Target, a bacterial plasmid maintenance system killer protein: MATESDEASPQGPDQERAPPLYRDKRTARFANGERVREFQAFEEQAKKRLLILSAAVSRQGLMLLPSNRFEALGGDRKGQFSIRINQQWRICFEWPERSPRPFNIEIVDYH

Starting binder, a nanobody (both chains are numbered sequentially): EVQLVESGGGVVQPGGSLRLSCVASRITFTNWEAAWYRQTPGNQRDWLATILSPGLIGYADSVKGRFTVSRDNAKNTVYLQMNSLRPEDTALYYCRDLSNDYWGQGTLVTVSS

In silico complex, binder last:
Amino acid sequence: MATESDEASPQGPDQERAPPLYRDKRTARFANGERVREFQAFEEQAKKRLLILSAAVSRQGLMLLPSNRFEALGGDRKGQFSIRINQQWRICFEWPERSPRPFNIEIVDYH
Amino acid sequence: EVQLVESGGGVVQPGGSLRLSCVASRITFTNWEAAWYRQTPGNQRDWLATILSPGLIGYADSVKGRFTVSRDNAKNTVYLQMNSLRPEDTALYYCRDLSNDYWGQGTLVTVSS
């Protein structure tokens, strides 16, 4: 019988309990304070929204802030949620009910 | 096993200043993403400030301009400098590690004449 692979995560067995906070390198670099060329035009809006998400204690808190325009996503992103940076760009993330925090956070060009 | 310990709370007069510290033990963070909250009896915790990186810091409107969050990664410490304190700043202050969702025990700040 094949054993269940715990190596699906890039960080080994301890990672099976904790998915990465950021989904892609671009978002992780931005969160670390680096300039990201693709985000330059809306950098301050992106910073504000990322800080709001990072500090949230629950999905309900995100839903109660109207400027977030919180959405549960479908299609290729089923199981994810988003909050808006602007009309085009969003922060997408996973946050199942039993998780204490969001994870796989990604700044996405969402048309 | 990982512990966050807040300190620096106390009694201070209105207009005064305090610096809170939050020290992580038994783990070293390479990039400590942290936040400060406060709570008064009978109310939910209010977010105050977040530091994700030196260039990505945010504050709640109620404390902007009066409070400053900073960190010293070498000391595994995050700070909250609180200036121009008001009686409504009286609360139990908590730090939180955002990456792993650890909370400290809280440190009490009382602003009273």

The site centred on a target helix bearing Lys47, Leu50, Leu51, Ser54 and Ala55. The binder's CDR2 lay against this helix and the target segment from Phe30 to Gly33, while framework residues Tyr37 and Trp47 met target Ala55. CDR1 hydrogen-bonded to target Tyr22 and Asn32, and CDR3 reached target Ser54, Ala56, Pro100 and Arg101. Every structure and binding outcome described here was computed, not measured.

## Variant 1: S53R

The CDR2 substitution S53R was predicted to be deleterious. Ser53 had hydrogen-bonded to the backbone of target Ala31 and Gly33 and rested against Asn32. With arginine, the binder could not be placed reliably, perhaps because a long, charged side chain fitted poorly so near the target backbone. The starting design remained the template, the best design so far and the basis for the next variant.

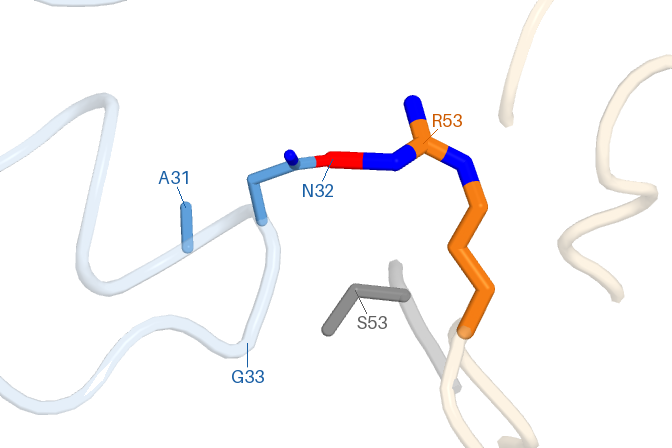
S53R beside target Ala31, Asn32 and Gly33, with the old side chain gray, the new one orange and target residues blue. Only one of the repeated predictions is pictured each time, with dashes for its possible hydrogen bonds; the text follows the consensus of the predictions, so the two can differ.

## Variant 2: L56I, L98P, D101G

Predicted affinity was far higher with L56I in CDR2 and L98P and D101G in CDR3, and this variant became the template. Ile56 kept leucine's contacts with target Phe30, Ala31, Lys47 and Leu51. Pro98 and Gly101 only grazed the target, where their predecessors had packed against Ser54 and Pro100, respectively.

The binder shifted, and its Arg96 gained packing against target Val57 and a hydrogen bond to the backbone of target Pro100. Binder Asn31 lost its bond to target Asn32, and binder Leu52 left target Ser54. Better seating of Arg96 may have outweighed these losses, but no single substitution could be credited.

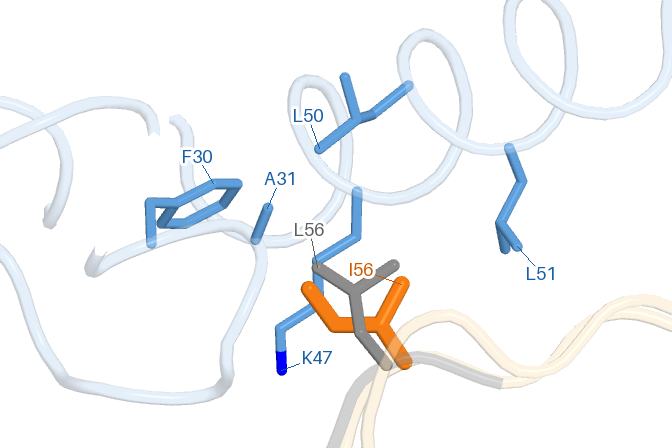
L56I among target Phe30, Ala31, Lys47, Leu50 and Leu51.

## Variant 3: S53L, N100E, Y102H

Together, S53L, N100E and Y102H were computed to be highly unfavorable. No dependable binding arrangement emerged. In the template, Asn100 had only brushed the target and Tyr102 had made no lasting contact, so suspicion fell on the loss of the hydrogen-bonding Ser53 hydroxyl, although its effect was not isolated.

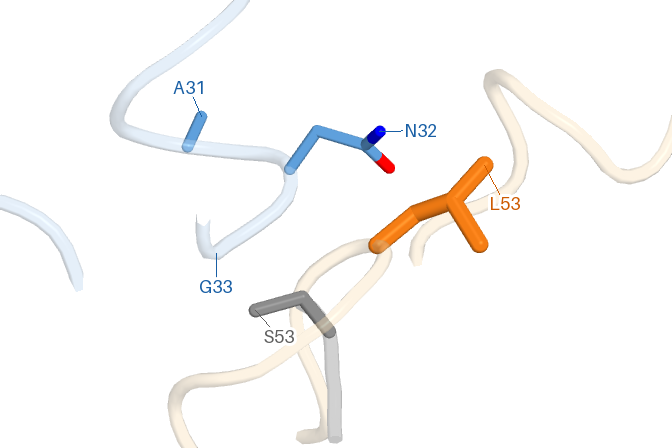
S53L, laid onto the template's pose, near target Ala31, Asn32 and Gly33.

## Variant 4: I56F

The I56F variant was expected to be a weaker binder than the template. Phenylalanine retained isoleucine's partners and also reached target Leu50. The added contact brought no benefit, suggesting that a flat, rigid ring suited this patch less well than a branched aliphatic group.

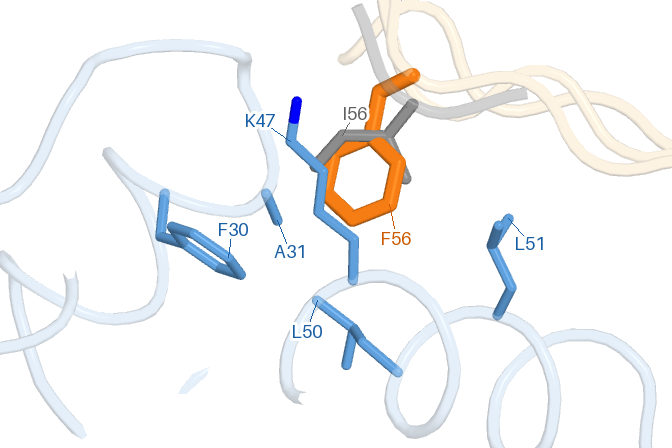
I56F with target Phe30, Ala31, Lys47, Leu50 and Leu51.

## Variant 5: S99E

The modelled interface deteriorated sharply with S99E in CDR3. The backbone of Ser99 had hydrogen-bonded to target Arg101, whereas Glu99 found no stable partner and the binder adopted a different pose. An acidic side chain introduced near an arginine thus did not guarantee a salt bridge.

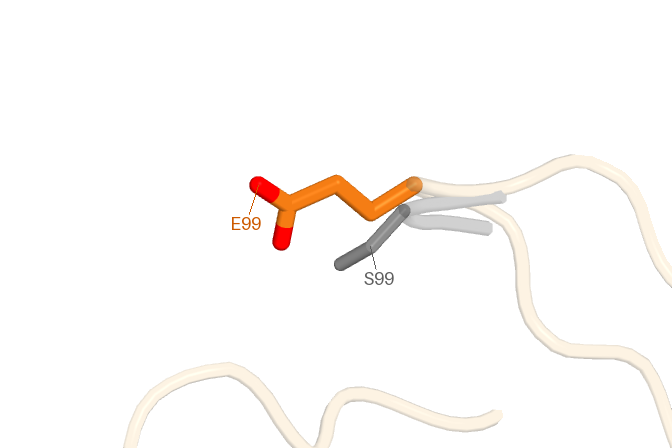
S99E, with the old binder laid onto the new pose and no target residue close enough to draw.

## Variant 6: P98L

Restoring leucine through P98L was predicted to be beneficial, and the substitution was carried forward. Leu98 packed against target Ser54, which proline had scarcely reached, and binder Asn31 regained its hydrogen bond to target Asn32. Leucine's longer reach probably helped. By inference, the gain in variant 2 had come from L56I, D101G or both.

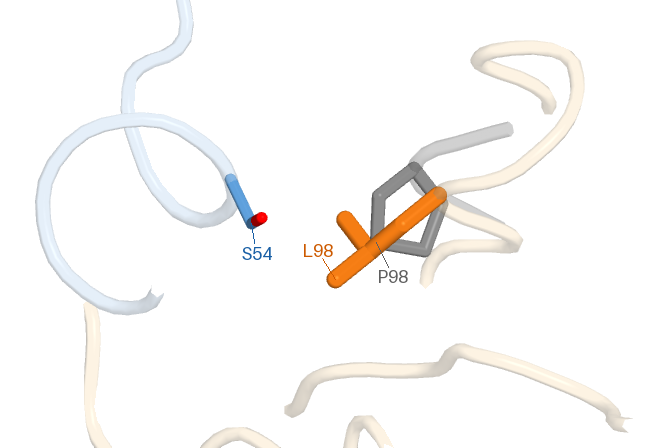
P98L beside target Ser54.

## Variant 7: E33M, I56L, S99E

Against the new template, E33M, I56L and S99E lowered predicted affinity. In CDR1, Met33 lay against target Leu21 and Tyr22 but lacked glutamate's hydrogen bond to Tyr22, a plausible cost. Leu56 kept the same partners as isoleucine, and binder Leu52 regained target Ser54. This time Glu99 preserved the backbone bond to target Arg101, so glutamate did not invariably break it. The effects of the three substitutions could not be separated.

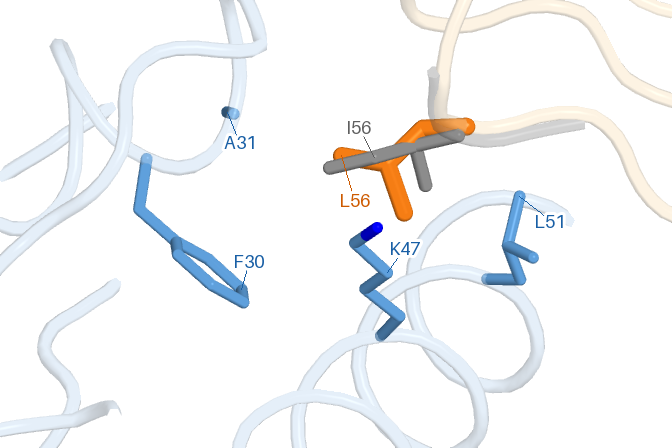
I56L against target Phe30, Ala31, Lys47 and Leu51.

## Variant 8: I56G

I56G was predicted to be severely deleterious. It removed the side chain that had covered target Phe30, Ala31, Lys47 and Leu51, and left the binder without a well-defined position. Ile56 appeared to serve as a hydrophobic anchor, although glycine may also have loosened CDR2.

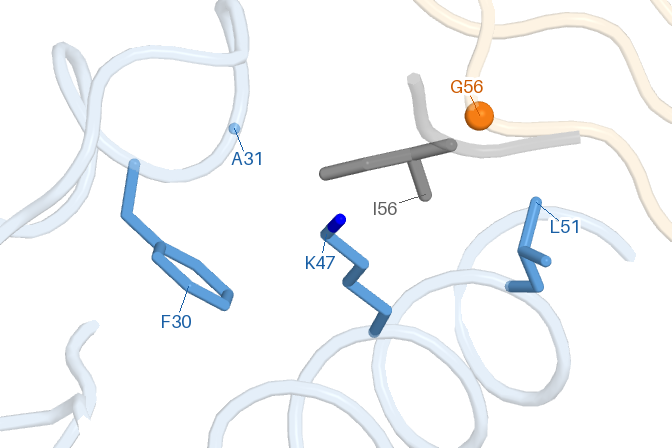
I56G facing target Phe30, Ala31, Lys47 and Leu51.

## Variant 9: I56F

On the template containing Leu98, I56F gave a much lower predicted affinity. The ring again added target Leu50 to the existing contacts. Taken with the glycine result, this suggested that position 56 needed a nonpolar side chain of intermediate size.

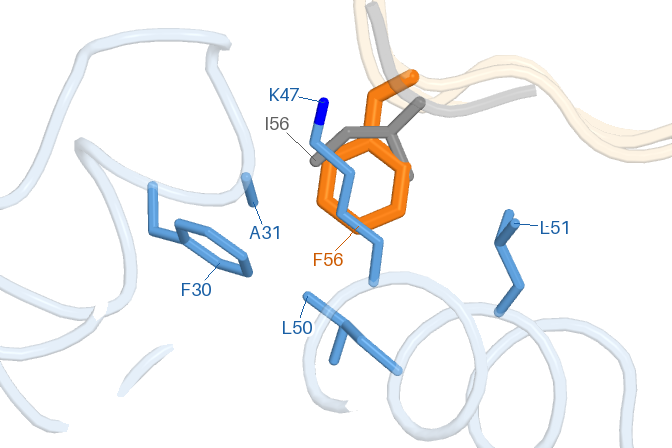
I56F amid target Phe30, Ala31, Lys47, Leu50 and Leu51.

## Variant 10: S53A, G58L, R96L

Combining S53A, G58L and R96L was computed to be very unfavorable. Ala53 lost serine's hydrogen bond to target Ala31, and Leu96 lost arginine's bonds to the target backbone at Ala56 and Pro100. The binder sat differently, with Leu96 against target Ala18. Its position 58, formerly just in reach of target Leu51, now met target Arg101. Lost polar anchors, added bulk at 58, or both could have displaced it.

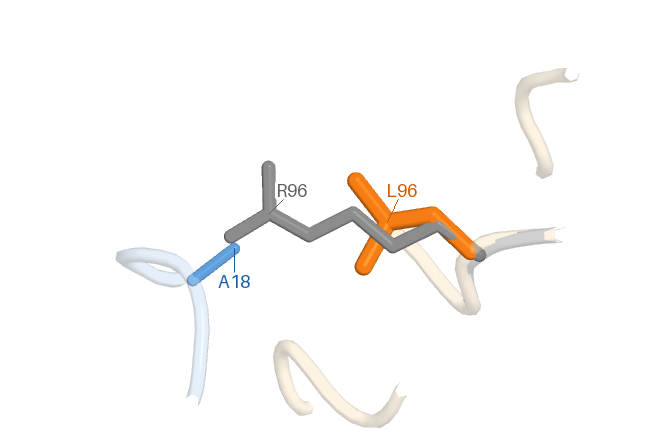
R96L near target Ala18, with the old binder laid onto the new pose.

## Variant 11: L52F

With L52F in CDR2, the nanobody was expected to be a much weaker binder. Phe52 added target Ser54 to leucine's contacts with Leu50 and Leu51, but the pose shifted. Binder Tyr37 and Thr50 gained hydrogen bonds to target Ser54, while binder Tyr37, Ser53 and Arg96 lost theirs to the target backbone at Ala55, Ala31 and Ala56, respectively. The larger ring seemed to push the interface out of register.

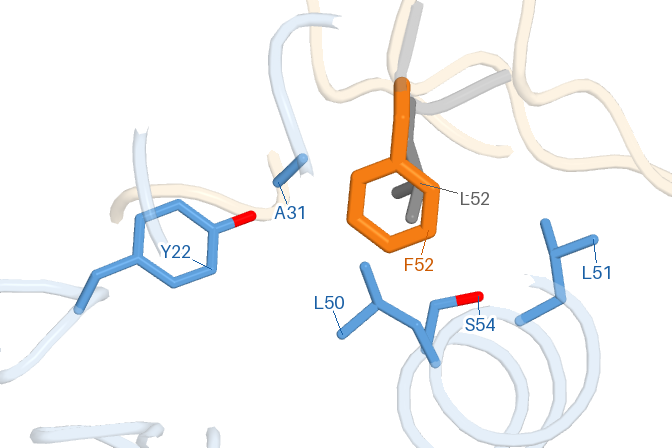
L52F with target Tyr22, Ala31, Leu50, Leu51 and Ser54.

## Variant 12: T50R, L52G

The pair T50R and L52G made the modelled interface deteriorate greatly. Binder Thr50 and Leu52 had both rested on target Leu51, with Leu52 also covering Leu50, and no convincing complex was found without them. Bringing a charge to this nonpolar surface while removing a leucine probably spoiled the packing.

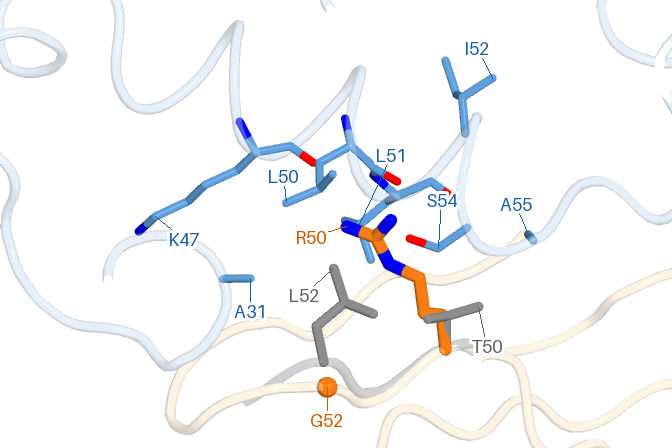
T50R and L52G, laid onto the template's pose, by target residues including Leu50, Leu51 and Ser54.

## Variant 13: S53L, S99Y

Predicted affinity was far lower with S53L and S99Y. The serines had hydrogen-bonded to target Ala31 and Arg101, respectively, but the variant's placement was too uncertain to assign contacts. S53L had also accompanied a large loss in variant 3, although here either bulky replacement could have been responsible.

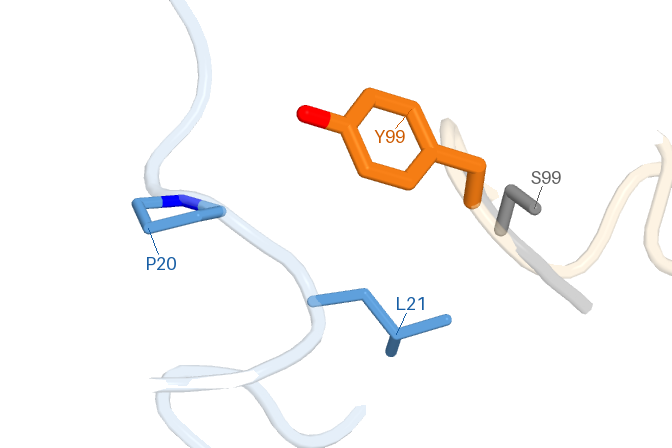
S99Y near target Pro20 and Leu21.

## Variant 14: L98F, S99D, N100A

The adjacent CDR3 substitutions L98F, S99D and N100A were predicted to be strongly deleterious. This stretch had engaged target Ser54 and Arg101, and the altered binder had no trustworthy pose. Crowding at 98 or another acidic residue at 99 might have contributed, but the contacts could not settle the cause.

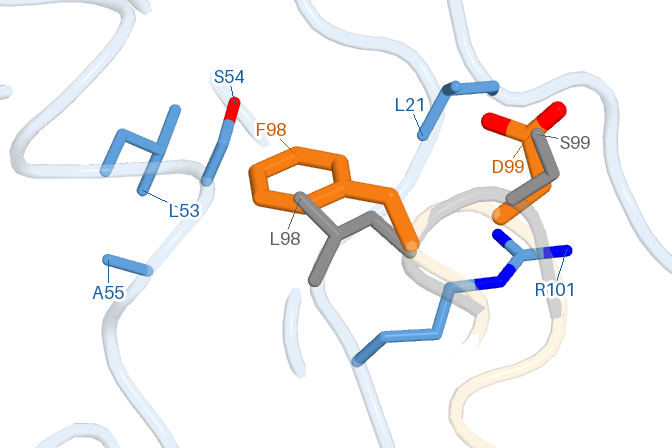
L98F and S99D, laid onto the template's pose, near target Leu21, Leu53, Ser54, Ala55 and Arg101.

## Variant 15: G55T, N100Y

The modelled interface improved with G55T and N100Y, and both entered the template. Thr55 kept glycine's backbone hydrogen bond to target Lys47. Whereas binder Asn100 had only skimmed target Pro100 and Arg101, Tyr100 packed against target Gln15 and Ala18. Binder Tyr102 gained a hydrogen bond to target Gln15, while binder Ser53 lost its bond to target Ala31. The new surface covered by the aromatic ring offered a likely explanation, though neither substitution was tested alone.

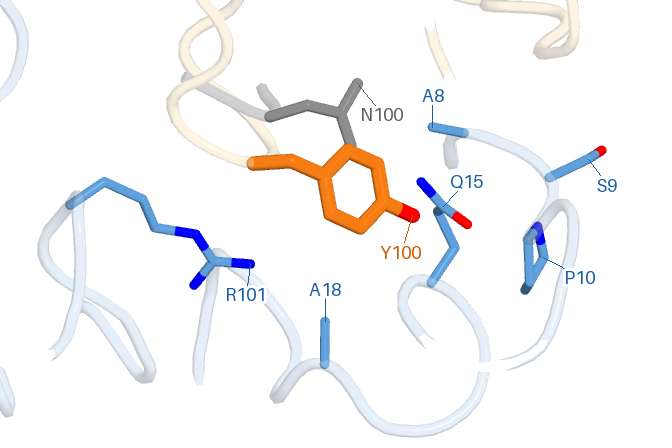
N100Y with target Ala8, Ser9, Pro10, Gln15, Ala18 and Arg101.

## Variant 16: G101Y

G101Y was computed to be highly unfavorable. Binder Tyr101 packed against target Arg101 and Pro102, but established CDR3 contacts disappeared: Arg96 with target Ala56, Leu98 with target Ser54, and Ser99 with target Arg101. Glycine had probably given the loop the room or flexibility to seat these residues.

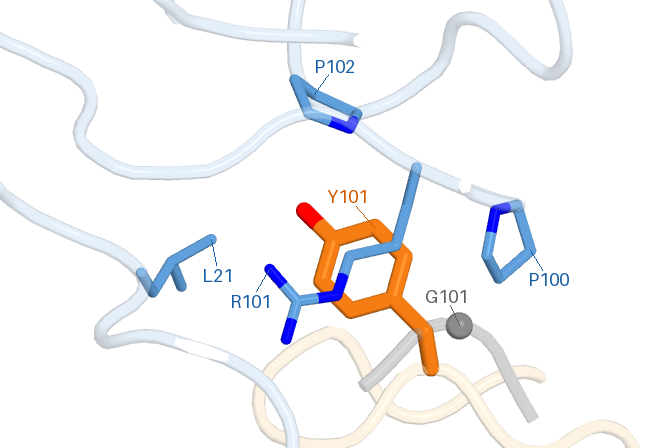
G101Y beside target Leu21, Pro100, Arg101 and Pro102.

## The resulting design

Variant 15 was the best overall. It carried G55T, L56I, N100Y and D101G, and was expected to be a far stronger binder than the starting design. In its confidently modelled interface, CDR1 residues Ile27, Thr28 and Phe29 also met target Gln11, Ser9 and Ala8, respectively.

Final sequence: EVQLVESGGGVVQPGGSLRLSCVASRITFTNWEAAWYRQTPGNQRDWLATILSPTIIGYADSVKGRFTVSRDNAKNTVYLQMNSLRPEDTALYYCRDLSYGYWGQGTLVTVSS

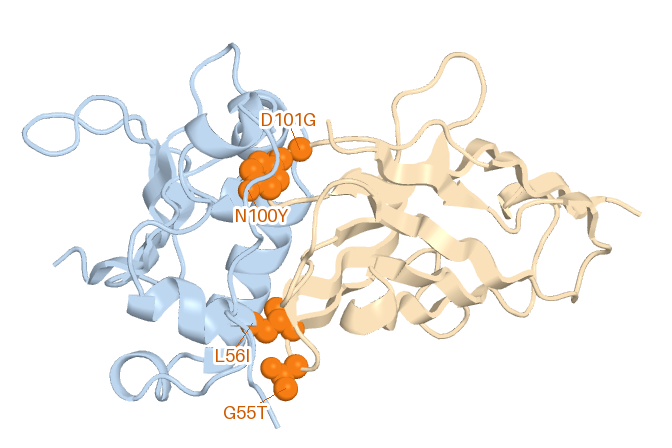
The whole final complex, with the target pale blue, the binder pale orange and side chains that differ from the start as orange spheres.

## What the target favored

The predictions favored medium-sized aliphatic side chains in CDR2, Leu52 and Ile56, over the nonpolar surface around target Leu51, supported by the compact Thr50 and Ser53. Around this core, binder Asn31, Glu33, Tyr37 and Arg96 supplied hydrogen bonds. CDR3 fared best with leucine at 98, serine at 99, glycine at 101 and, in the company of Thr55, a tyrosine at 100 reaching target Gln15 and Ala18.

They disfavored aromatic rings at binder positions 52, 56 and 101, glycine at 56, arginine at 53, proline at 98 and glutamate at 99. Added bulk was predicted to help where it extended the interface onto fresh surface, and generally to hurt where the binder already fitted closely.